Minibinder mutations against Anopheles NATD1

A phenylalanine on a strand of the Anopheles protein NATD1 offers a binder an aromatic surface, with a histidine and a proline nearby and acidic residues scattered around the site. Here a helical minibinder of 72 residues is mutated against that site. All structures and changes in binding below come from computation, and none has been measured.

Target sequence: MSCLLAARTIASRLSTNRRYGTAALAAAAVRNDPKREKFVIALGESDEAYLKYSENRTSNTISLEHTFVPDAGKGKGLGKQLAEAAFQYAIEKQLKVKLECDFTVKYFKDNESKYKAYVTE

Starting binder sequence: QSEFFRRNRREFERLLRDFLRERSRRSMERLIRLVFENSRSHREFKEALRYIRRELRRNGLERFYYDFILNP

This is the structural model for those sequences.
Amino acid sequence: MSCLLAARTIASRLSTNRRYGTAALAAAAVRNDPKREKFVIALGESDEAYLKYSENRTSNTISLEHTFVPDAGKGKGLGKQLAEAAFQYAIEKQLKVKLECDFTVKYFKDNESKYKAYVTE
Amino acid sequence: QSEFFRRNRREFERLLRDFLRERSRRSMERLIRLVFENSRSHREFKEALRYIRRELRRNGLERFYYDFILNP
Repeated sequence: MSCLLAARTIASRLSTNRRYGTAALAAAAVRNDPKREKFVIALGESDEAYLKYSENRTSNTISLEHTFVPDAGKGKGLGKQLAEAAFQYAIEKQLKVKLECDFTVKYFKDNESKYKAYVTE
Repeated sequence: QSEFFRRNRREFERLLRDFLRERSRRSMERLIRLVFENSRSHREFKEALRYIRRELRRNGLERFYYDFILNP
């Protein structure tokens, strides 16, 4: 390893680390798994918190069906993070949201002014 | 009767019995996972949760429903 190459790599890594650190916190919190129709947050090797949805491209709607957080993940705001991700996805994709999950109904009521324009009956 | 219960009765009854005996968050989680992972429709899901909530209420344990379903 040459010192010159290492110096450029360090500078690039510092810039990348700053962007990676910020992006990693945001991205690692919630991932959309469209094959399973779930927004997920990984909890260790094989466990996850998730929000199950059904997307209807014909009606341009997304139904939020249920939210599961393992006990090991409780008290960390994971349910709210999953719901926020689902609403942001719906806004980005121009989908109307149907609330079929009791938790997301509560989340919506707590954030009604932010999301009212995007929720359908 | 819901098809969820026809397909899952033995395991559901076992997990519910375990939970009512242990009254622990881990046993509640196991019961809830069965419903979440084995419901084939939103209707089945709601029917199973309604049954669980009724059992929790009957036993003075409805706080578990709040913690796991209403405020996860």

At the start, the binder's second helix covers target Phe68 and forms salt bridges with target Asp47 and Asp71. Its third helix meets target Glu65, His66 and Glu100, while its fourth helix and tail reach target Lys74, Asp102 and Phe103. Each candidate carries one binder mutation and is compared with the template, meaning the best design so far.

1. Tyrosine in place of His42 sends predicted binding far below the template's. The histidine, on helix 3, rests against target Glu65 and Glu100 and hydrogen-bonds to the Glu100 backbone. With tyrosine, the binder cannot be placed reliably. The larger ring may not fit this spot, but there are no new contacts to test that idea.

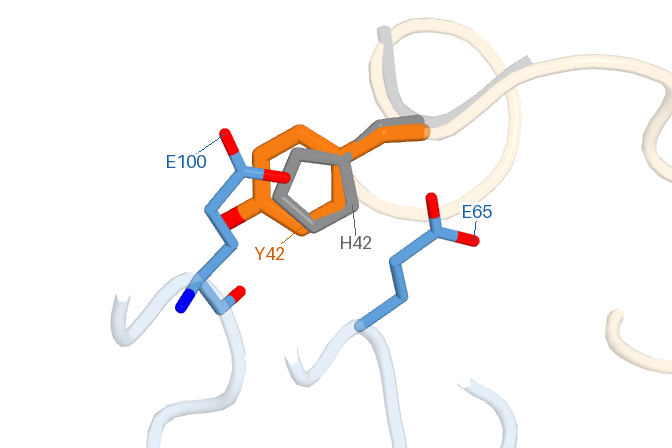
Tyrosine (orange) in place of binder His42 (gray), overlaid on the template's pose, with target Glu65 and Glu100 in blue. These views use one predicted model apiece and draw its polar contacts as dashes; only those that persist from model to model count as bonds in the text.

2. With lysine in place of Phe45, predicted affinity goes up. The phenylalanine lies against target His66, whereas the lysine reaches from helix 3 to hydrogen-bond with the backbone of target Glu65 and Glu100. A flexible, positive side chain plausibly suits this acidic patch better than a nonpolar ring. This candidate becomes the template.

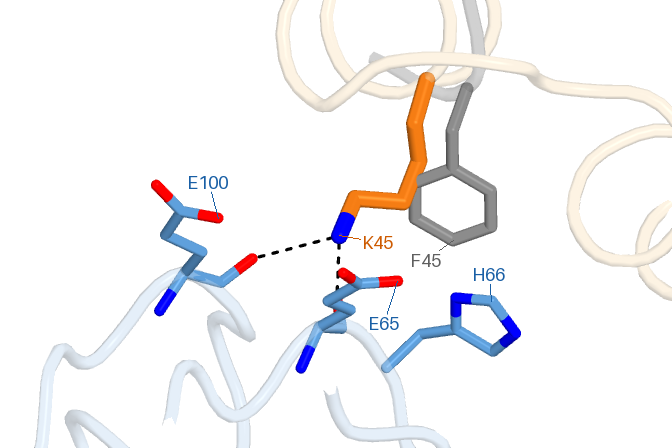
Lysine in place of binder Phe45, with target Glu65, His66 and Glu100.

3. In the candidate with threonine in place of Phe36, the binder's modelled hold is much weaker. The ring on helix 2 covers target His66 and Phe68. Threonine keeps the His66 contact and hydrogen-bonds to target Tyr50, but no longer reaches Phe68, and binder Lys45 loses its bonds to the target backbone. The new polar contact apparently cannot replace broad aromatic packing.

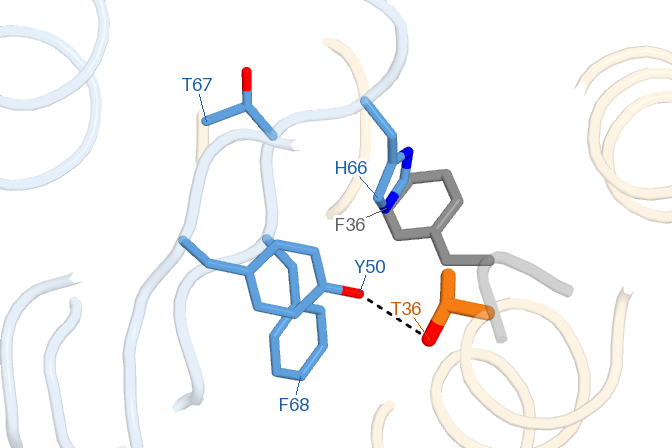
Threonine in place of binder Phe36, with target Tyr50, His66, Thr67 and Phe68.

4. Methionine in place of Glu29 makes for a far worse binder in the prediction. The glutamate, on helix 2, lies across target Phe68 and Pro70 and hydrogen-bonds to the backbone of target Asp71. Methionine touches the same residues without forming that bond, which suggests that the polar tip matters here.

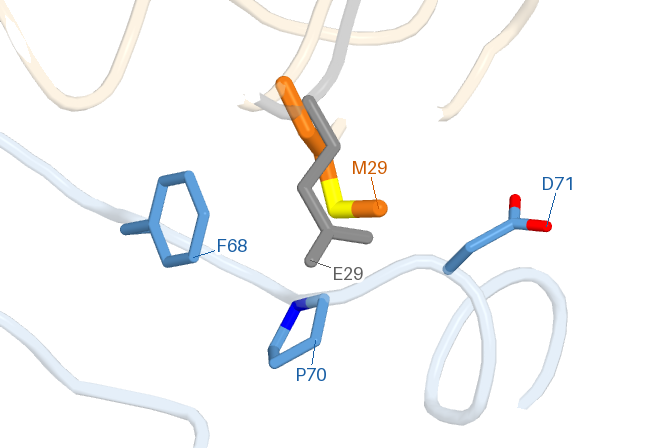
Methionine in place of binder Glu29, with target Phe68, Pro70 and Asp71.

5. Arginine in place of Leu70 is expected to weaken the complex greatly. The leucine, on helix 4, sits against target Asp102, and arginine adds a salt bridge to that contact. However, the binder shifts, and its Glu29 loses both target Pro70 and the bond to the Asp71 backbone. The charge pair seems to come at the expense of the fit along helix 2.

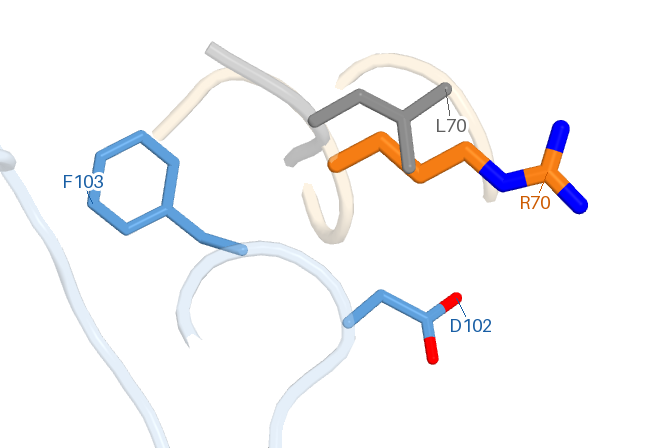
Arginine in place of binder Leu70, with target Asp102 and Phe103.

6. Arginine in place of Asn59 raises predicted binding over the template. Neither residue makes a lasting target contact from this position on helix 3. Elsewhere, binder Arg26 gains contact with target Asp71 and binder His42 with target Glu65, while His42 and Lys45 give up their bonds to the target backbone. These rearrangements do not clearly explain the gain. The template now carries Lys45 and Arg59.

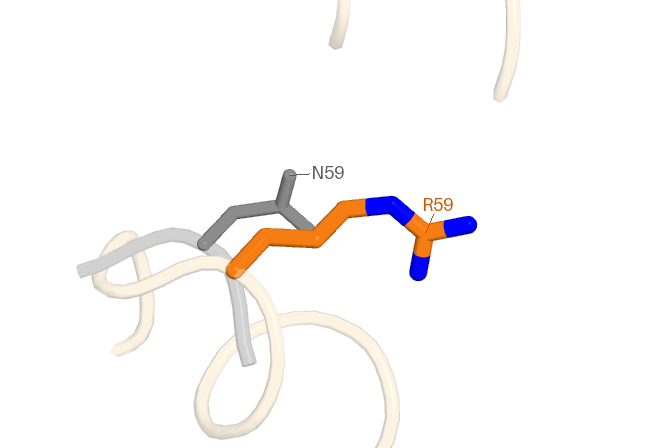
Arginine in place of binder Asn59, with the earlier binder overlaid on the candidate's pose and no target residue near enough to draw.

7. With alanine in place of Leu70, computed affinity goes down. In this template, the leucine contacts target Asp102 and its backbone hydrogen-bonds to target Lys106. Alanine only grazes target Phe103 and Lys106, and the binder's own Phe68 lets go of target Lys74. The leucine's bulk probably helps seat the end of helix 4.

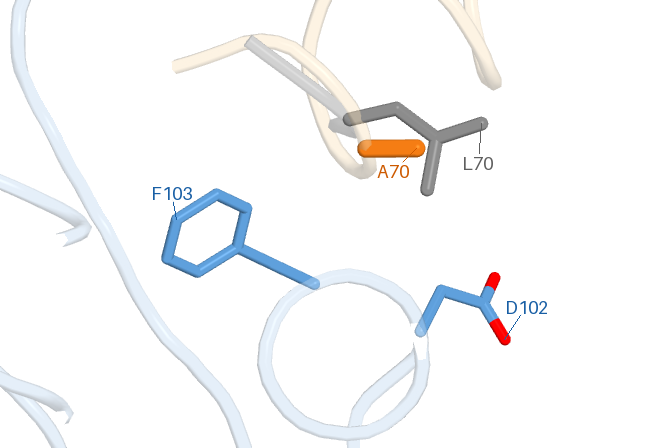
Alanine in place of binder Leu70, with target Asp102 and Phe103.

8. In the candidate with tyrosine in place of Phe36, the predicted hold is about the same. Tyrosine covers target His66 and Phe68 as phenylalanine does, so the ring appears to be the useful feature and the hydroxyl is tolerated. The salt bridge to target Asp71 passes from binder Arg25 to Arg26. The template keeps Phe36.

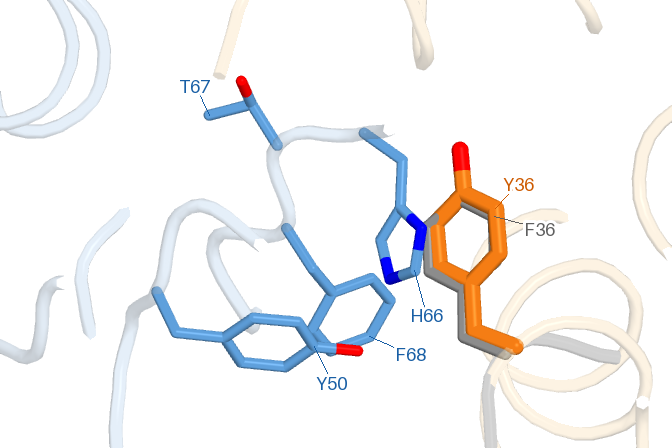
Tyrosine in place of binder Phe36, with target Tyr50, His66, Thr67 and Phe68.

9. Leucine in place of Arg33 makes for a much poorer binder, as modelled. From helix 2, the arginine both leans on target Phe68 and forms a salt bridge with target Asp47. Leucine retains only the packing, and binder Ile32 loses touch with the same target ring. The missing charge pair is a likely cause.

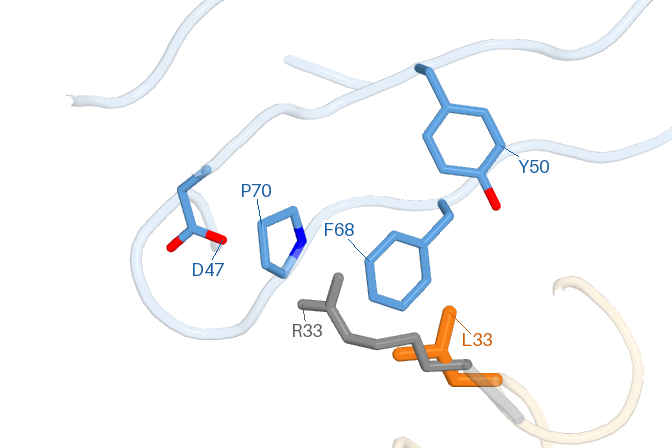
Leucine in place of binder Arg33, with target Asp47, Tyr50, Phe68 and Pro70.

10. Lysine in place of Arg25 is expected to leave the strength of the complex essentially unchanged. The arginine, on helix 2, touches target Asp71 and forms a salt bridge with it. Lysine keeps the contact without the bridge, so a long, positive side chain near the aspartate may be enough. Arg25 stays in the template.

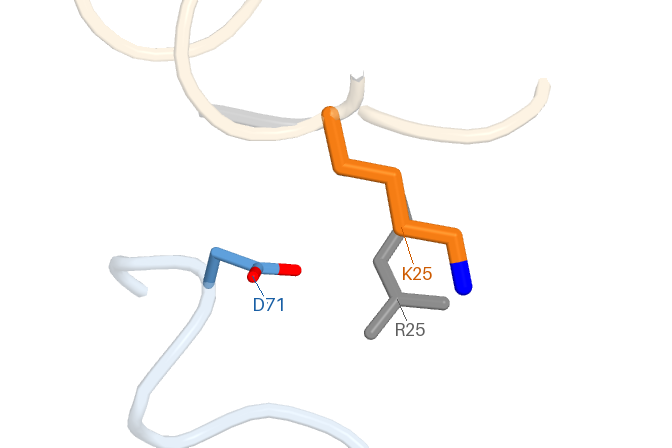
Lysine in place of binder Arg25, with target Asp71.

11. Glycine in place of Leu70 lowers predicted binding sharply. The leucine's contacts with target Asp102 and Lys106 disappear, glycine finds no stable partner, and the binder adopts a different pose. Glycine offers no side chain for packing and tends to loosen helices, and either effect could explain why it costs more than alanine.

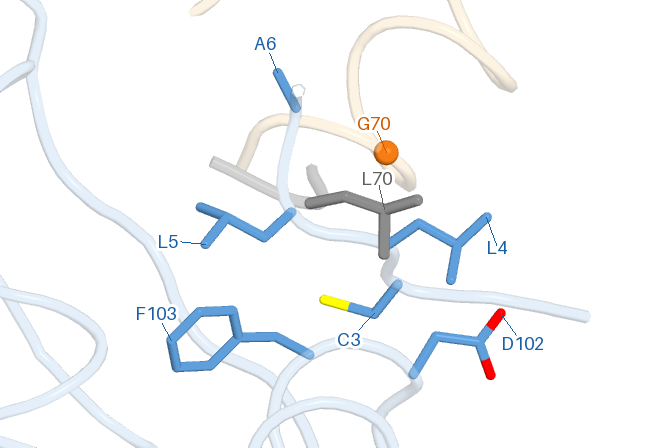
Glycine in place of binder Leu70, with target Cys3 through Ala6, Asp102 and Phe103.

12. With leucine in place of Glu29, computed affinity falls steeply. Leucine contacts target Phe68, Pro70 and Asp71, but cannot make the glutamate's hydrogen bond to the Asp71 backbone. It also removes a negative charge from beside target Asp47, which might otherwise help. As with methionine, nonpolar contact seems a poor trade for that bond.

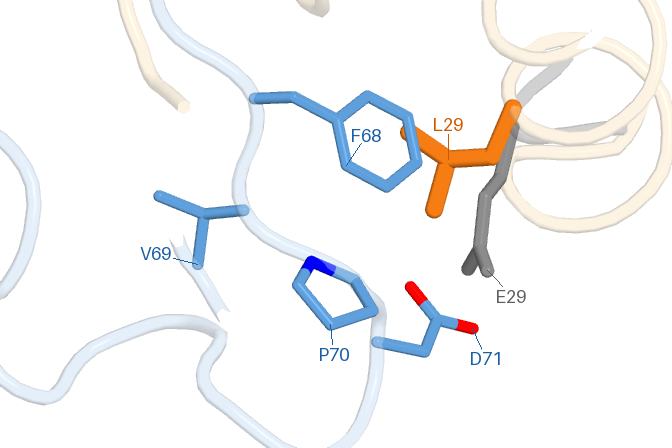
Leucine in place of binder Glu29, with target Phe68, Val69, Pro70 and Asp71.

13. In the candidate with arginine in place of Phe36, the modelled hold is far weaker. No dependable pose emerges, so it is unclear what becomes of the packing against target His66 and Phe68. Taken with threonine and tyrosine, the result suggests that this position needs an aromatic ring, and that a large side chain alone is insufficient.

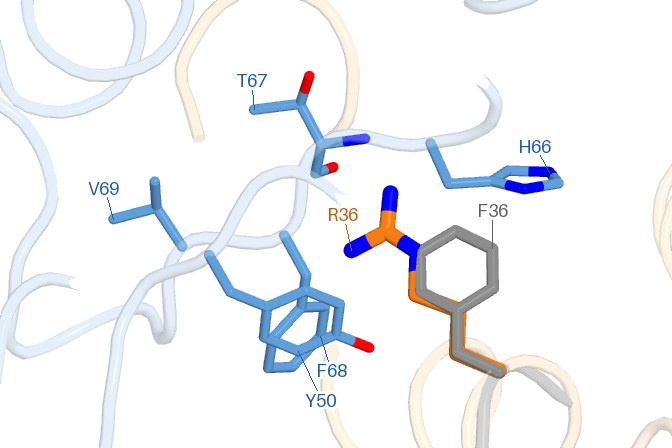
Arginine in place of binder Phe36, overlaid on the template's pose, with target Tyr50 and His66 through Val69.

14. Valine in place of Arg53 makes for a binder predicted to be about as good as the template. The arginine, on helix 3, only brushes target Asp102, and valine makes no persistent contact. There seems to be little interaction to lose, despite the opposite charges. The mutation is not carried forward.

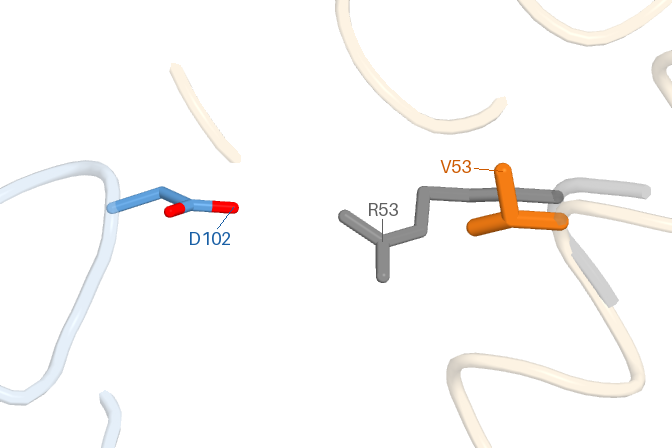
Valine in place of binder Arg53, with target Asp102.

15. Methionine in place of Ile69 is expected to weaken the complex severely. Both residues only skim target Asp102 and Phe103 from helix 4, so the local contacts do not account for the loss. The pose moves, however, and binder Arg25 and Arg26 stop packing against target Asp71. The branched isoleucine may help position the binder indirectly.

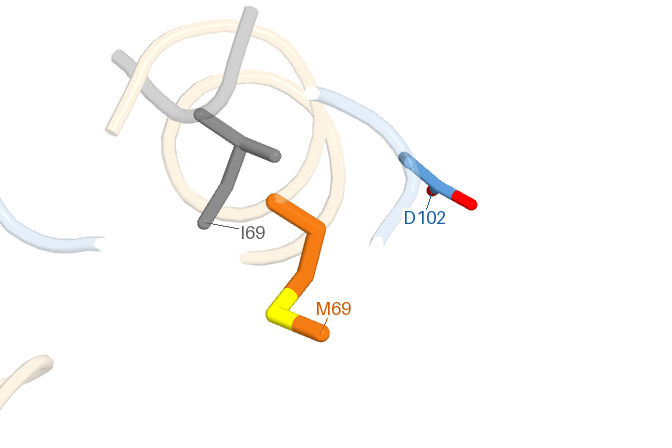
Methionine in place of binder Ile69, with target Asp102.

16. Asparagine in place of Arg25 brings a large drop in predicted binding. A hydrogen bond to target Asp71 replaces the arginine's packing and salt bridge. The binder shifts, its Arg26 moving from target Asp71 to Asp47 and its Glu29 leaving target Pro70. Since lysine is tolerated, the likely deficit is length, positive charge or both.

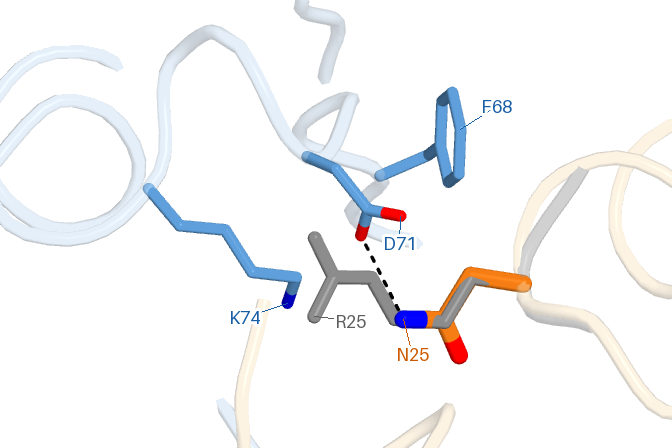
Asparagine in place of binder Arg25, with the earlier binder overlaid on the candidate's pose beside target Phe68, Asp71 and Lys74.

17. With aspartate in place of Glu29, predicted affinity is far lower. The glutamate spans target Phe68 and Pro70 to reach the Asp71 backbone, whereas the aspartate candidate has no trustworthy pose. Aspartate has the same charge but is one methylene shorter. Alongside methionine and leucine, this suggests that the position needs both reach and a hydrogen-bonding tip.

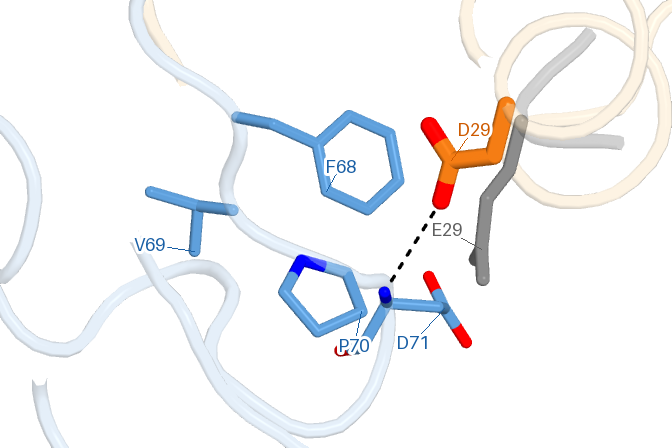
Aspartate in place of binder Glu29, with target Phe68, Val69, Pro70 and Asp71.

The best design overall is candidate 6, with lysine in place of Phe45 and arginine in place of Asn59. It is predicted to bind far better than the starting design, and its interface is modelled with confidence.

Final binder sequence: QSEFFRRNRREFERLLRDFLRERSRRSMERLIRLVFENSRSHREKKEALRYIRRELRRRGLERFYYDFILNP

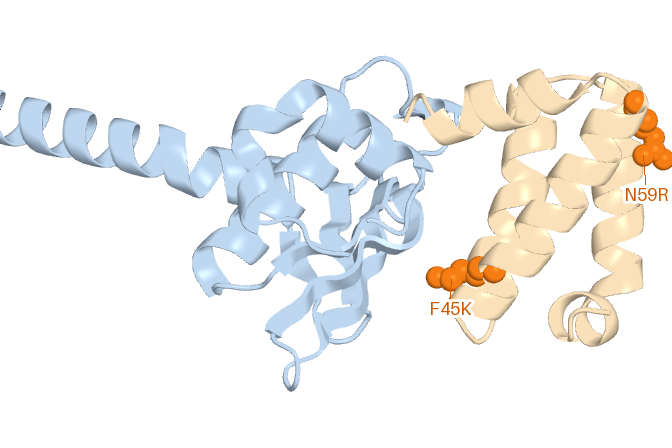
The final complex, with the target in pale blue, the binder in pale orange, and binder Lys45 and Arg59 as orange spheres.

The predictions favor a binder whose second helix surrounds target Phe68 and pairs with the polar groups beside it. That means phenylalanine or tyrosine at position 36, against target His66 and Phe68, and glutamate at 29, reaching the backbone of target Asp71. It also means arginine at 33, paired with target Asp47, and a long, positive side chain at 25, beside target Asp71.

On helix 3, they favor histidine at 42 and lysine at 45, facing the acidic patch of target Glu65 and Glu100. In the final model, that lysine forms a salt bridge with target Glu65 and a hydrogen bond with target His66. Arginine at 59 helps without a steady contact, for reasons that remain unclear, and position 53 tolerates valine. On helix 4, isoleucine at 69 and leucine at 70 appear to keep the binder seated near target Asp102.

The changes to avoid, by these predictions, are removing the ring at binder position 36, enlarging it at 42, putting nonpolar residues at 29 or 33, and substituting short side chains at 25, 29 or 70. Methionine at 69 and arginine at 70 are also disfavored, and the latter shows that a new salt bridge can accompany a large predicted loss when the rest of the interface moves.